The target was the extradiol ring-cleavage dioxygenase LigAB LigA subunit domain-containing protein from Actinomycetes.

Target sequence: MSIVGLNHLARDLEHAAGLRERFDGAPDEVLAAYTLTADECDAVRQRDAAWLLAAGMNPVALRNLMVSLGVAHDAMYPDGLLDEAAPRRGGA

Starting nanobody, numbered sequentially along the chain: EVQLVESGGGVVQPGGSLRLSCAASGFTISEHPMYWYRQAAGIERELIASIMRAGSTYYVKSVKGRFTISRDNSENTMYLQMNSLRAEDTGLYYCAKREVEYSPGTGKFLGFKVYWGQGTLVTVSS

Backbone model:
């Protein structure tokens, strides 16, 4: 569906000079260049990693997207979401 | 001015149901992503559910299948229907609207301004 658009956005935010700054100042302008649904655009603007992961975004691409959007590594996901493939050690 | 008022909390037995309301003023609720959080004693607020402008919903694993988020645009109100309640659902429930903050000079992402209500208490006990 729009996963290709989300992956392109994540790649471009990581690599294109000045795009992260443009996104912060005018997110709708940047998002309009990609084929995204309204809810995908909302999730990106809101830095909603949990929604984007549930929507099928690749976890590596999602992590790169969140870093590019200025989200600190320790604040990216609800408890356990970032490490859903990693086993919990002895507790929840 | 943005205001959110939660209501509908109460005391119920395990297996029971409650419907929480979040009445919004100062903005149109259907034009923004909206969120439900909860806070158990001694724990930070945790996101439990969200609804995006076009109606897509998200639920954390612990409530998925038991809780349903919805909204009534004519009442400018969001709801959380909570079924099959468990003791671990006990806590203070908040609705939230989040606004992204940017630096005025550079446009750099600074974080969120989160508008909270005062919360509504849900107690699940025998």
């Amino acid at each position: 569906m729009s996963i290709v658009g989300l992956n392109h956005l994540a790649r471009d935010l990581e690599h294109a000079a000045g795009l992260r700054e443009r996104f912060d100042g005018a997110p709708d302008e940047v998002l309009a260049a990609y084929t995204l649904t309204a809810d995908e655009c909302d999730a990106v603007r809101q830095r909603d990693a949990a929604w984007l992961l549930a929507a099928g975004m690749n976890p590596v691409a999602l992590r790169n997207l969140m870093v590019s959007l200025g989200v600190a590594h320790d604040a990216m996901y609800p408890d356990g979401l970032l490490d859903e493939a990693a086993p919990r050690r002895g507790g929840a | 001015e943005v205001q959110l008022v939660e209501s509908g909390g109460g005391v119920v037995q395990p297996g029971g149901s409650l419907r929480l309301s979040c009445a919004a003023s100062g903005f149109t609720i259907s034009e923004h992503p909206m969120y439900w959080y909860r806070q158990a004693a001694g724990i930070e607020r945790e996101l439990i559910a969200s609804i995006m402008r076009a109606g897509s919903t998200y639920y954390v694993k612990s409530v998925k299948g038991r809780f349903t988020i919805s909204r009534d645009n004519s009442e400018n109100t969001m709801y959380l229907q909570m079924n099959s309640l468990r003791a671990e659902d006990t806590g203070l429930y908040y609705c939230a609207k989040r606004e992204v903050e940017y630096s005025p000079g550079t446009g750099k992402f600074l974080g969120f301004k989160v508008y909270w209500g005062q919360g509504t208490l849900v107690t699940v006990s025998s």

All structures and outcomes here were computed rather than measured, so every effect on binding is a prediction.

The first mutant, Y102F in CDR3, was predicted to leave the stability of the complex about unchanged. The tyrosine had rested against target D24 and hydrogen-bonded to target R47. Phenylalanine lost that bond but packed against R47, suggesting that the hydroxyl was dispensable. The starting design remained the current lead.

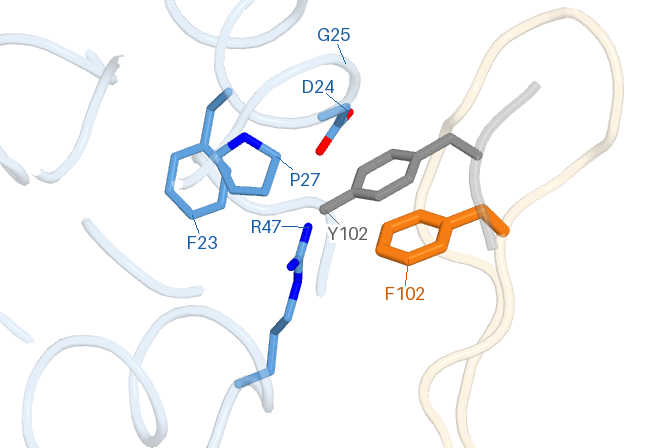
Y102F near target D24 and R47, with the old side chain in gray, the new one in orange and target residues in blue. Each close-up shows one of several predicted models, with close polar atoms joined by dashes; the text follows the consensus of the predictions, so the two can differ.

M52E+Y102F was predicted to destabilize the complex severely. In CDR2, M52 had lain against target D39, A43, D48 and W51, but the mutant could not be placed reliably. Since Y102F alone had been neutral, the likely cause was the glutamate, whose carboxylate would face the target's aspartates.

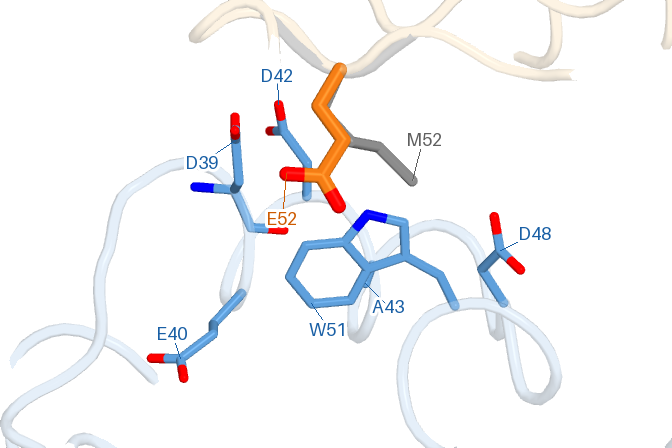
M52E laid onto the earlier pose, among target D39, D42, A43, D48 and W51.

The CDR2 pair R53Y+S56K was predicted to destabilize the complex. R53 had formed a salt bridge with target D42, while S56 had hydrogen-bonded to target D39 and touched W51. No dependable binding mode emerged. Losing the salt bridge or crowding the serine's site could each have been responsible.

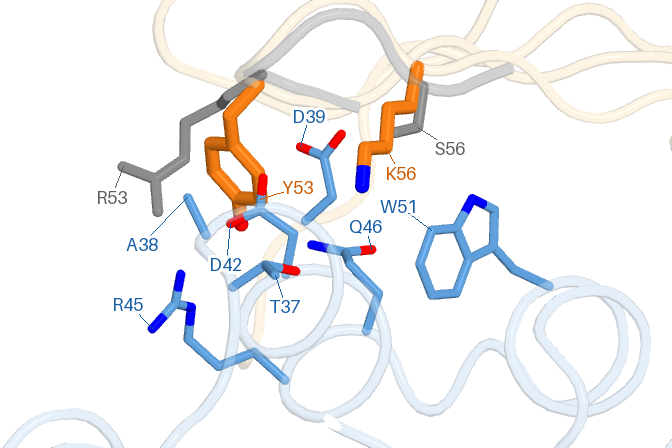
R53Y+S56K superimposed on the earlier pose, with target D39, D42, R45 and W51.

M52H made no appreciable difference to predicted stability. Histidine kept the methionine's contacts with target D39, A43 and W51 but lost D48, while binder S56 gained a hydrogen bond to target W51. These changes may have offset each other.

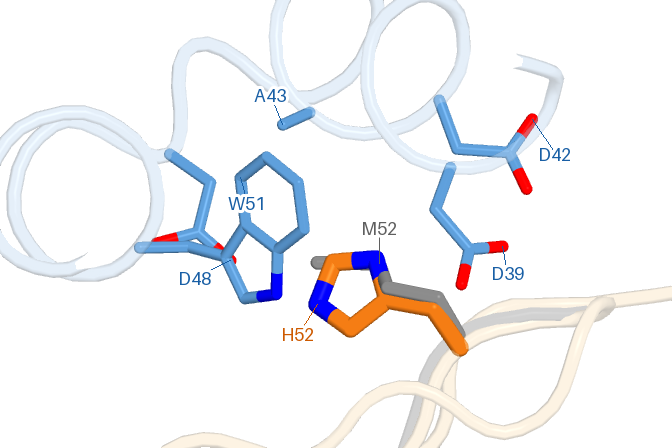
M52H beside target D39, A43, D48 and W51.

For M52L+R98T, the prediction was a destabilized complex. Besides replacing the methionine that lay against target W51 and its neighbors, it removed CDR3 residue R98, which had hydrogen-bonded to target Q46 through both backbone and side chain. The mutant's placement was uncertain, and neither substitution could be blamed individually.

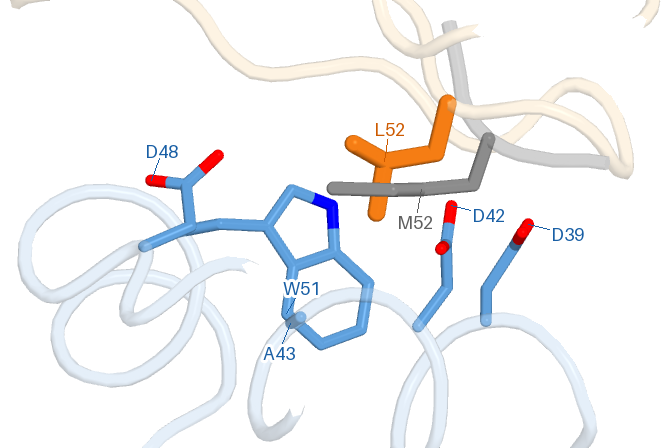
M52L with target D39, A43, D48 and W51.

M52K was predicted to be roughly neutral. Lysine preserved the packing against target D39, A43, D48 and W51 and added a salt bridge to D48. The acidic patch thus accommodated a positive charge, though the cost of stripping water from it may have cancelled any gain.

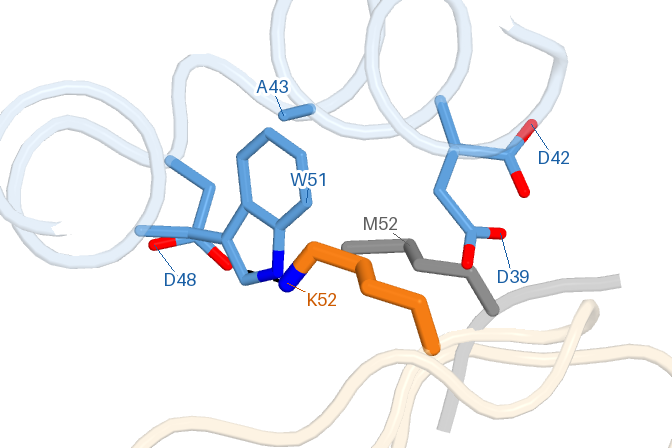
M52K among target D39, A43, D48 and W51.

With S56V, predicted stability again held level. Valine gave up the serine's side-chain hydrogen bond to target D39 but kept the backbone bond and the packing against D39 and W51. The backbone of binder R53 also gained a bond to that aspartate, so the main chain of CDR2 seemed able to hold it without the hydroxyl.

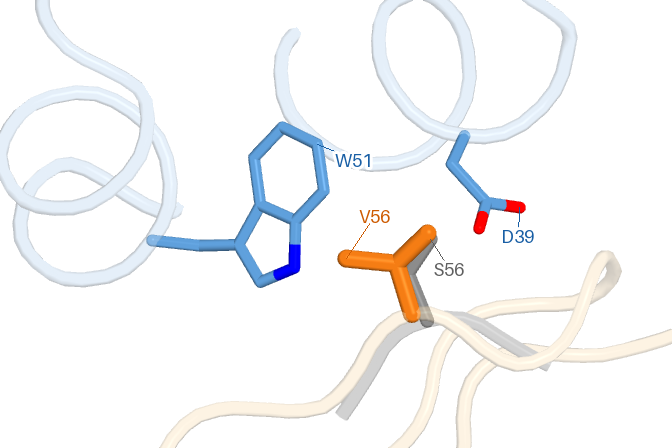
S56V next to target D39 and W51.

Y102F+P104A was predicted neither to stabilize nor to destabilize the complex. This time F102 stayed against target D24, again without the hydrogen bond to R47. Further along CDR3, neither proline nor alanine at 104 made lasting contact with the target.

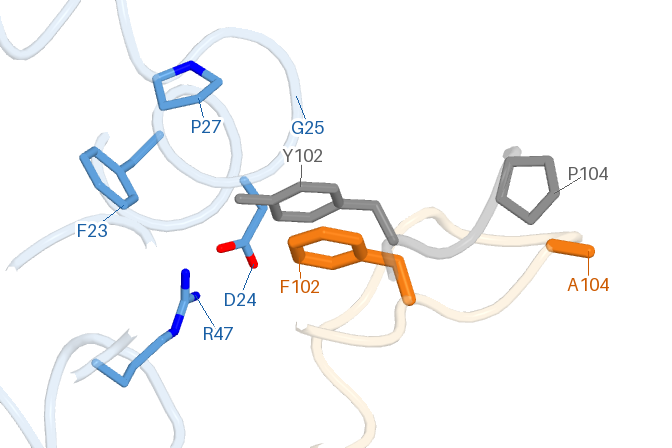
Y102F+P104A, shown with target D24, G25 and R47.

K108N left the modelled complex about as stable as before. Both lysine and asparagine at this CDR3 position only grazed target D24, so the charge probably contributed little.

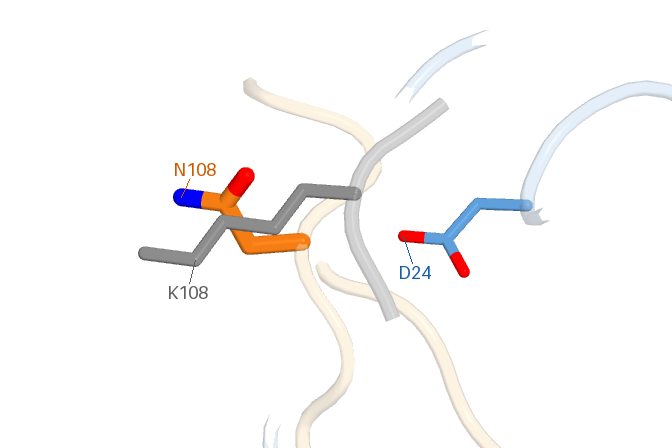
K108N near target D24.

The CDR3 substitutions V100K+F112L were predicted to destabilize the complex. V100 had brushed target R45 and R47, and F112 had leaned on target Q46 and R47. The mutant had no trustworthy pose. A lysine near those arginines and the loss of an aromatic face were both plausible causes. The starting design was still the current lead.

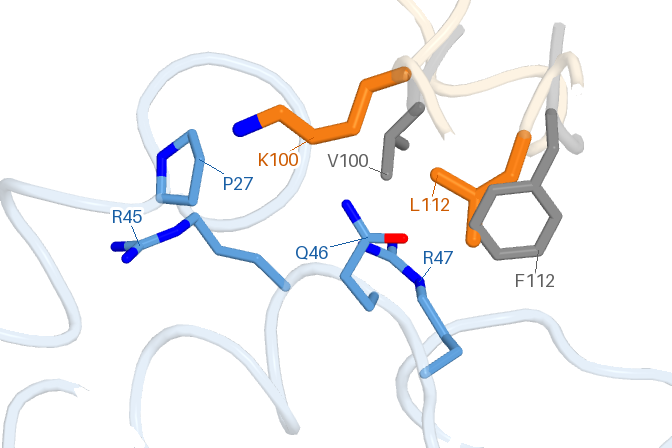
V100K+F112L laid onto the earlier pose, with target R45, Q46 and R47.

F112W was predicted to stabilize the complex and became the current lead. Where phenylalanine had simply packed against target Q46 and R47, tryptophan hydrogen-bonded to the Q46 backbone, kept R47 and reached V71, A75 and R88 as the binder shifted. An indole offers both an NH donor and a broader surface, and either could have helped.

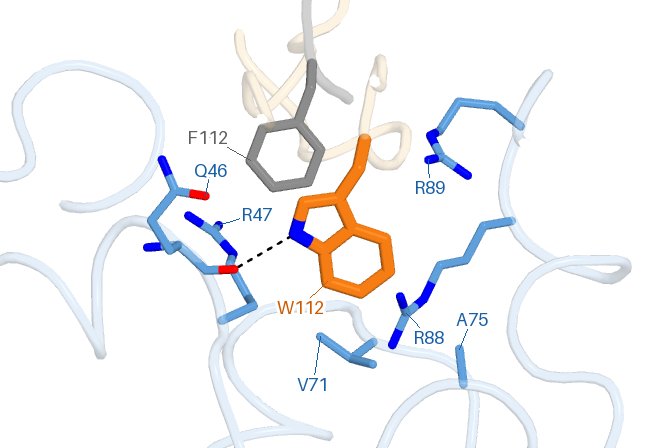
F112W with target Q46, R47, V71, A75 and R88.

On that background, V100S was predicted to destabilize the complex and was dropped. In the current lead, V100 packed against target Q46, whereas serine only skimmed R45 and Q46 in an altered pose. The valine's nonpolar bulk apparently supplied useful packing.

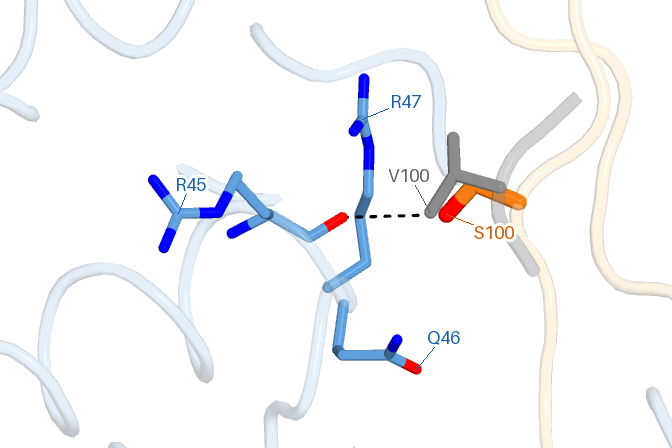
V100S beside target R45, Q46 and R47.

M52Y+E99D was predicted to stabilize the complex, and both substitutions joined F112W in the current lead. Tyrosine retained the methionine's contacts with target D39, A43, D48 and W51, extended to D42 and hydrogen-bonded to D48. The pose moved, and binder Y35 recovered a hydrogen bond to target Q46 seen in the starting design. CDR3 position 99 had no persistent contact before or after. A neutral ring with a hydroxyl plausibly suited this acidic, partly aromatic site, but M52Y was never tested alone.

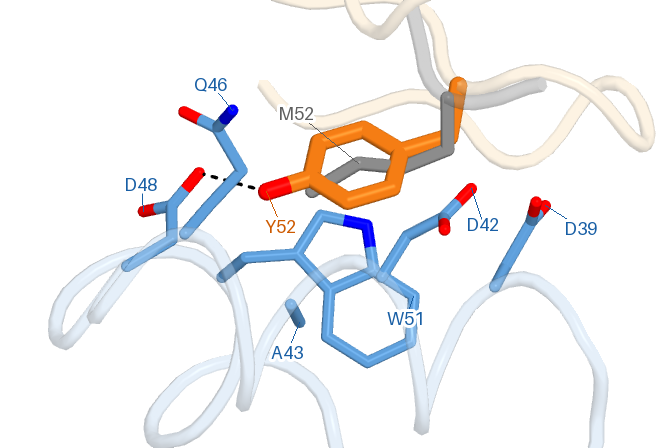
M52Y among target D39, D42, A43, D48 and W51.

For E31D+E101L, the prediction was further stabilization, and this mutant became the current lead. Neither position, in CDR1 and CDR3 respectively, engaged the target steadily with either side chain. The binder shifted, and its R98 lost a hydrogen bond to the backbone of target Q46, so the contacts did not explain the gain. Removing a negative charge from a binder facing an acidic surface was one possible reason.

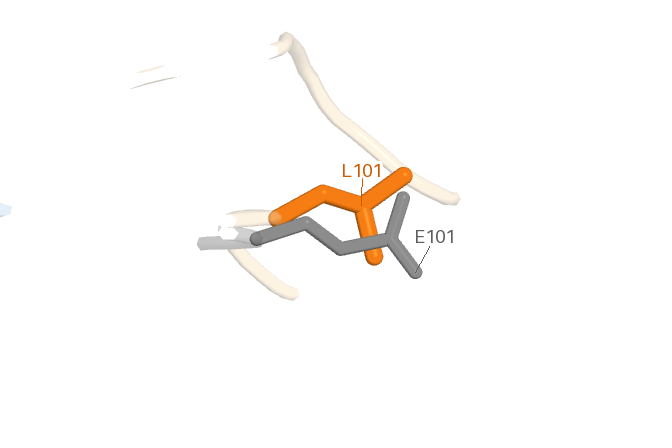
E101L, with no target residue close enough to draw.

Y52R was predicted to destabilize the complex relative to the current lead. Arginine covered the same target residues as tyrosine and replaced the hydrogen bond to D48 with salt bridges to D42 and D48. However, the pose changed, breaking the bonds from binder Y35 and the R98 backbone to target Q46, and from binder Y102 to target R47. The new charge pairing apparently did not repay those losses.

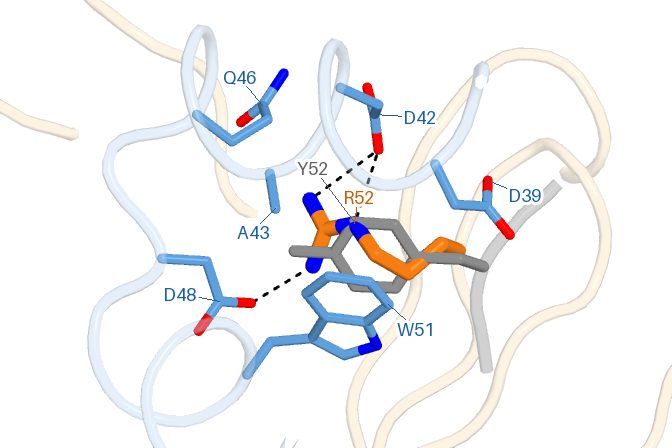
Y52R with target D39, D42, Q46, D48 and W51.

Y52R+Y102F likewise destabilized the predicted complex. R52 again bridged to target D42 and D48 in a shifted pose, and binder Y35 and R98 again lost their bonds to target Q46. F102, unable to bond to target R47, made only glancing contact with R45 and R47. The resemblance to Y52R alone pointed to the arginine.

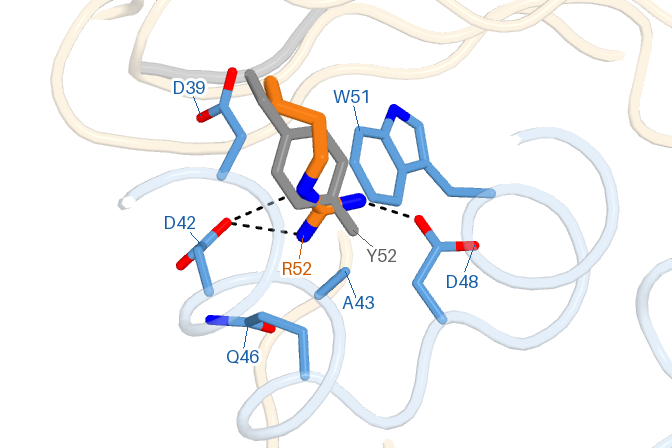
Y52R in the double mutant, near target D42, Q46, D48 and W51.

Y52E+W112F was predicted to destabilize the complex strongly, and no reliable pose was found. It removed the tyrosine that bonded to target D48 and the tryptophan that bonded to the backbone of target Q46 and covered R47, V71 and A75. Their shares could not be separated, although charge repulsion at binder position 52 would also fit the earlier glutamate mutant.

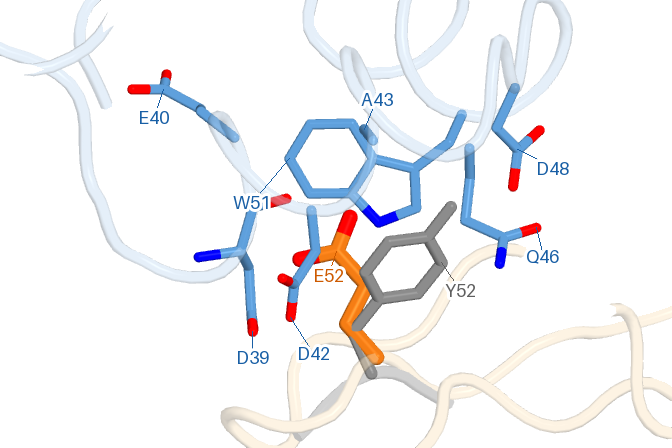
Y52E superimposed on the earlier pose, among target D39, D42, D48 and W51.

I29L had essentially no effect on predicted stability and was not carried forward. Neither isomer at this CDR1 position kept contact with the target.

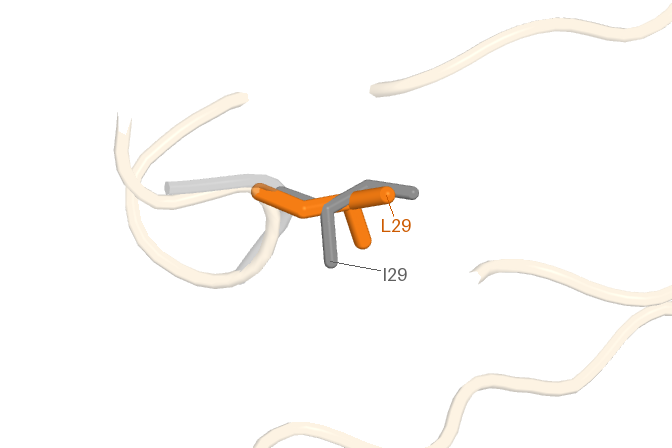
I29L, with no target residue near enough to show.

The best design overall was E31D+M52Y+E99D+E101L+F112W. It was predicted to form a far more stable complex than the starting nanobody, and its interface was modelled with confidence.

Final sequence: EVQLVESGGGVVQPGGSLRLSCAASGFTISDHPMYWYRQAAGIERELIASIYRAGSTYYVKSVKGRFTISRDNSENTMYLQMNSLRAEDTGLYYCAKRDVLYSPGTGKFLGWKVYWGQGTLVTVSS

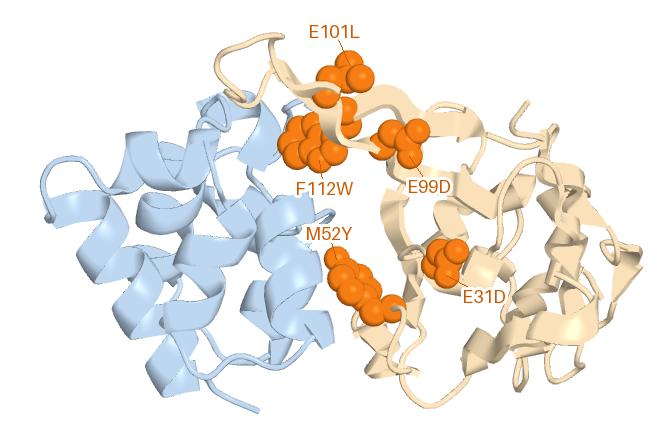
The whole final complex, with the target in pale blue, the binder in pale orange and side chains that differ from the start as orange spheres.

Taken together, the predictions favored a binder that engaged two neighboring patches. At the acidic patch around target D39, D42 and D48, flanked by W51, the preferred designs had tyrosine at binder position 52, combining broad packing with a hydrogen bond. Around it, the CDR2 backbone held target D39, binder R53 paired with target D42, and binder Y58 lay against target A50, W51 and A54. A small side chain, serine or valine, served at binder position 56.

At the patch around target Q46 and R47, the clearest preference was for tryptophan at binder position 112, bonding to the target backbone and reaching V71 and A75. Valine was favored over serine at binder position 100. Binder Y35 and R98 supplied hydrogen bonds to target Q46 and binder F109 added aromatic packing, although none of these was varied alone.

The predictions argued against glutamate at binder position 52, and against exchanging its tyrosine for salt bridges at the expense of the hydrogen bonds to target Q46. More tentatively, because the evidence came from double mutants, they discouraged replacing binder R53 or R98, putting lysine at 56 or 100, or losing the aromatic ring at 112.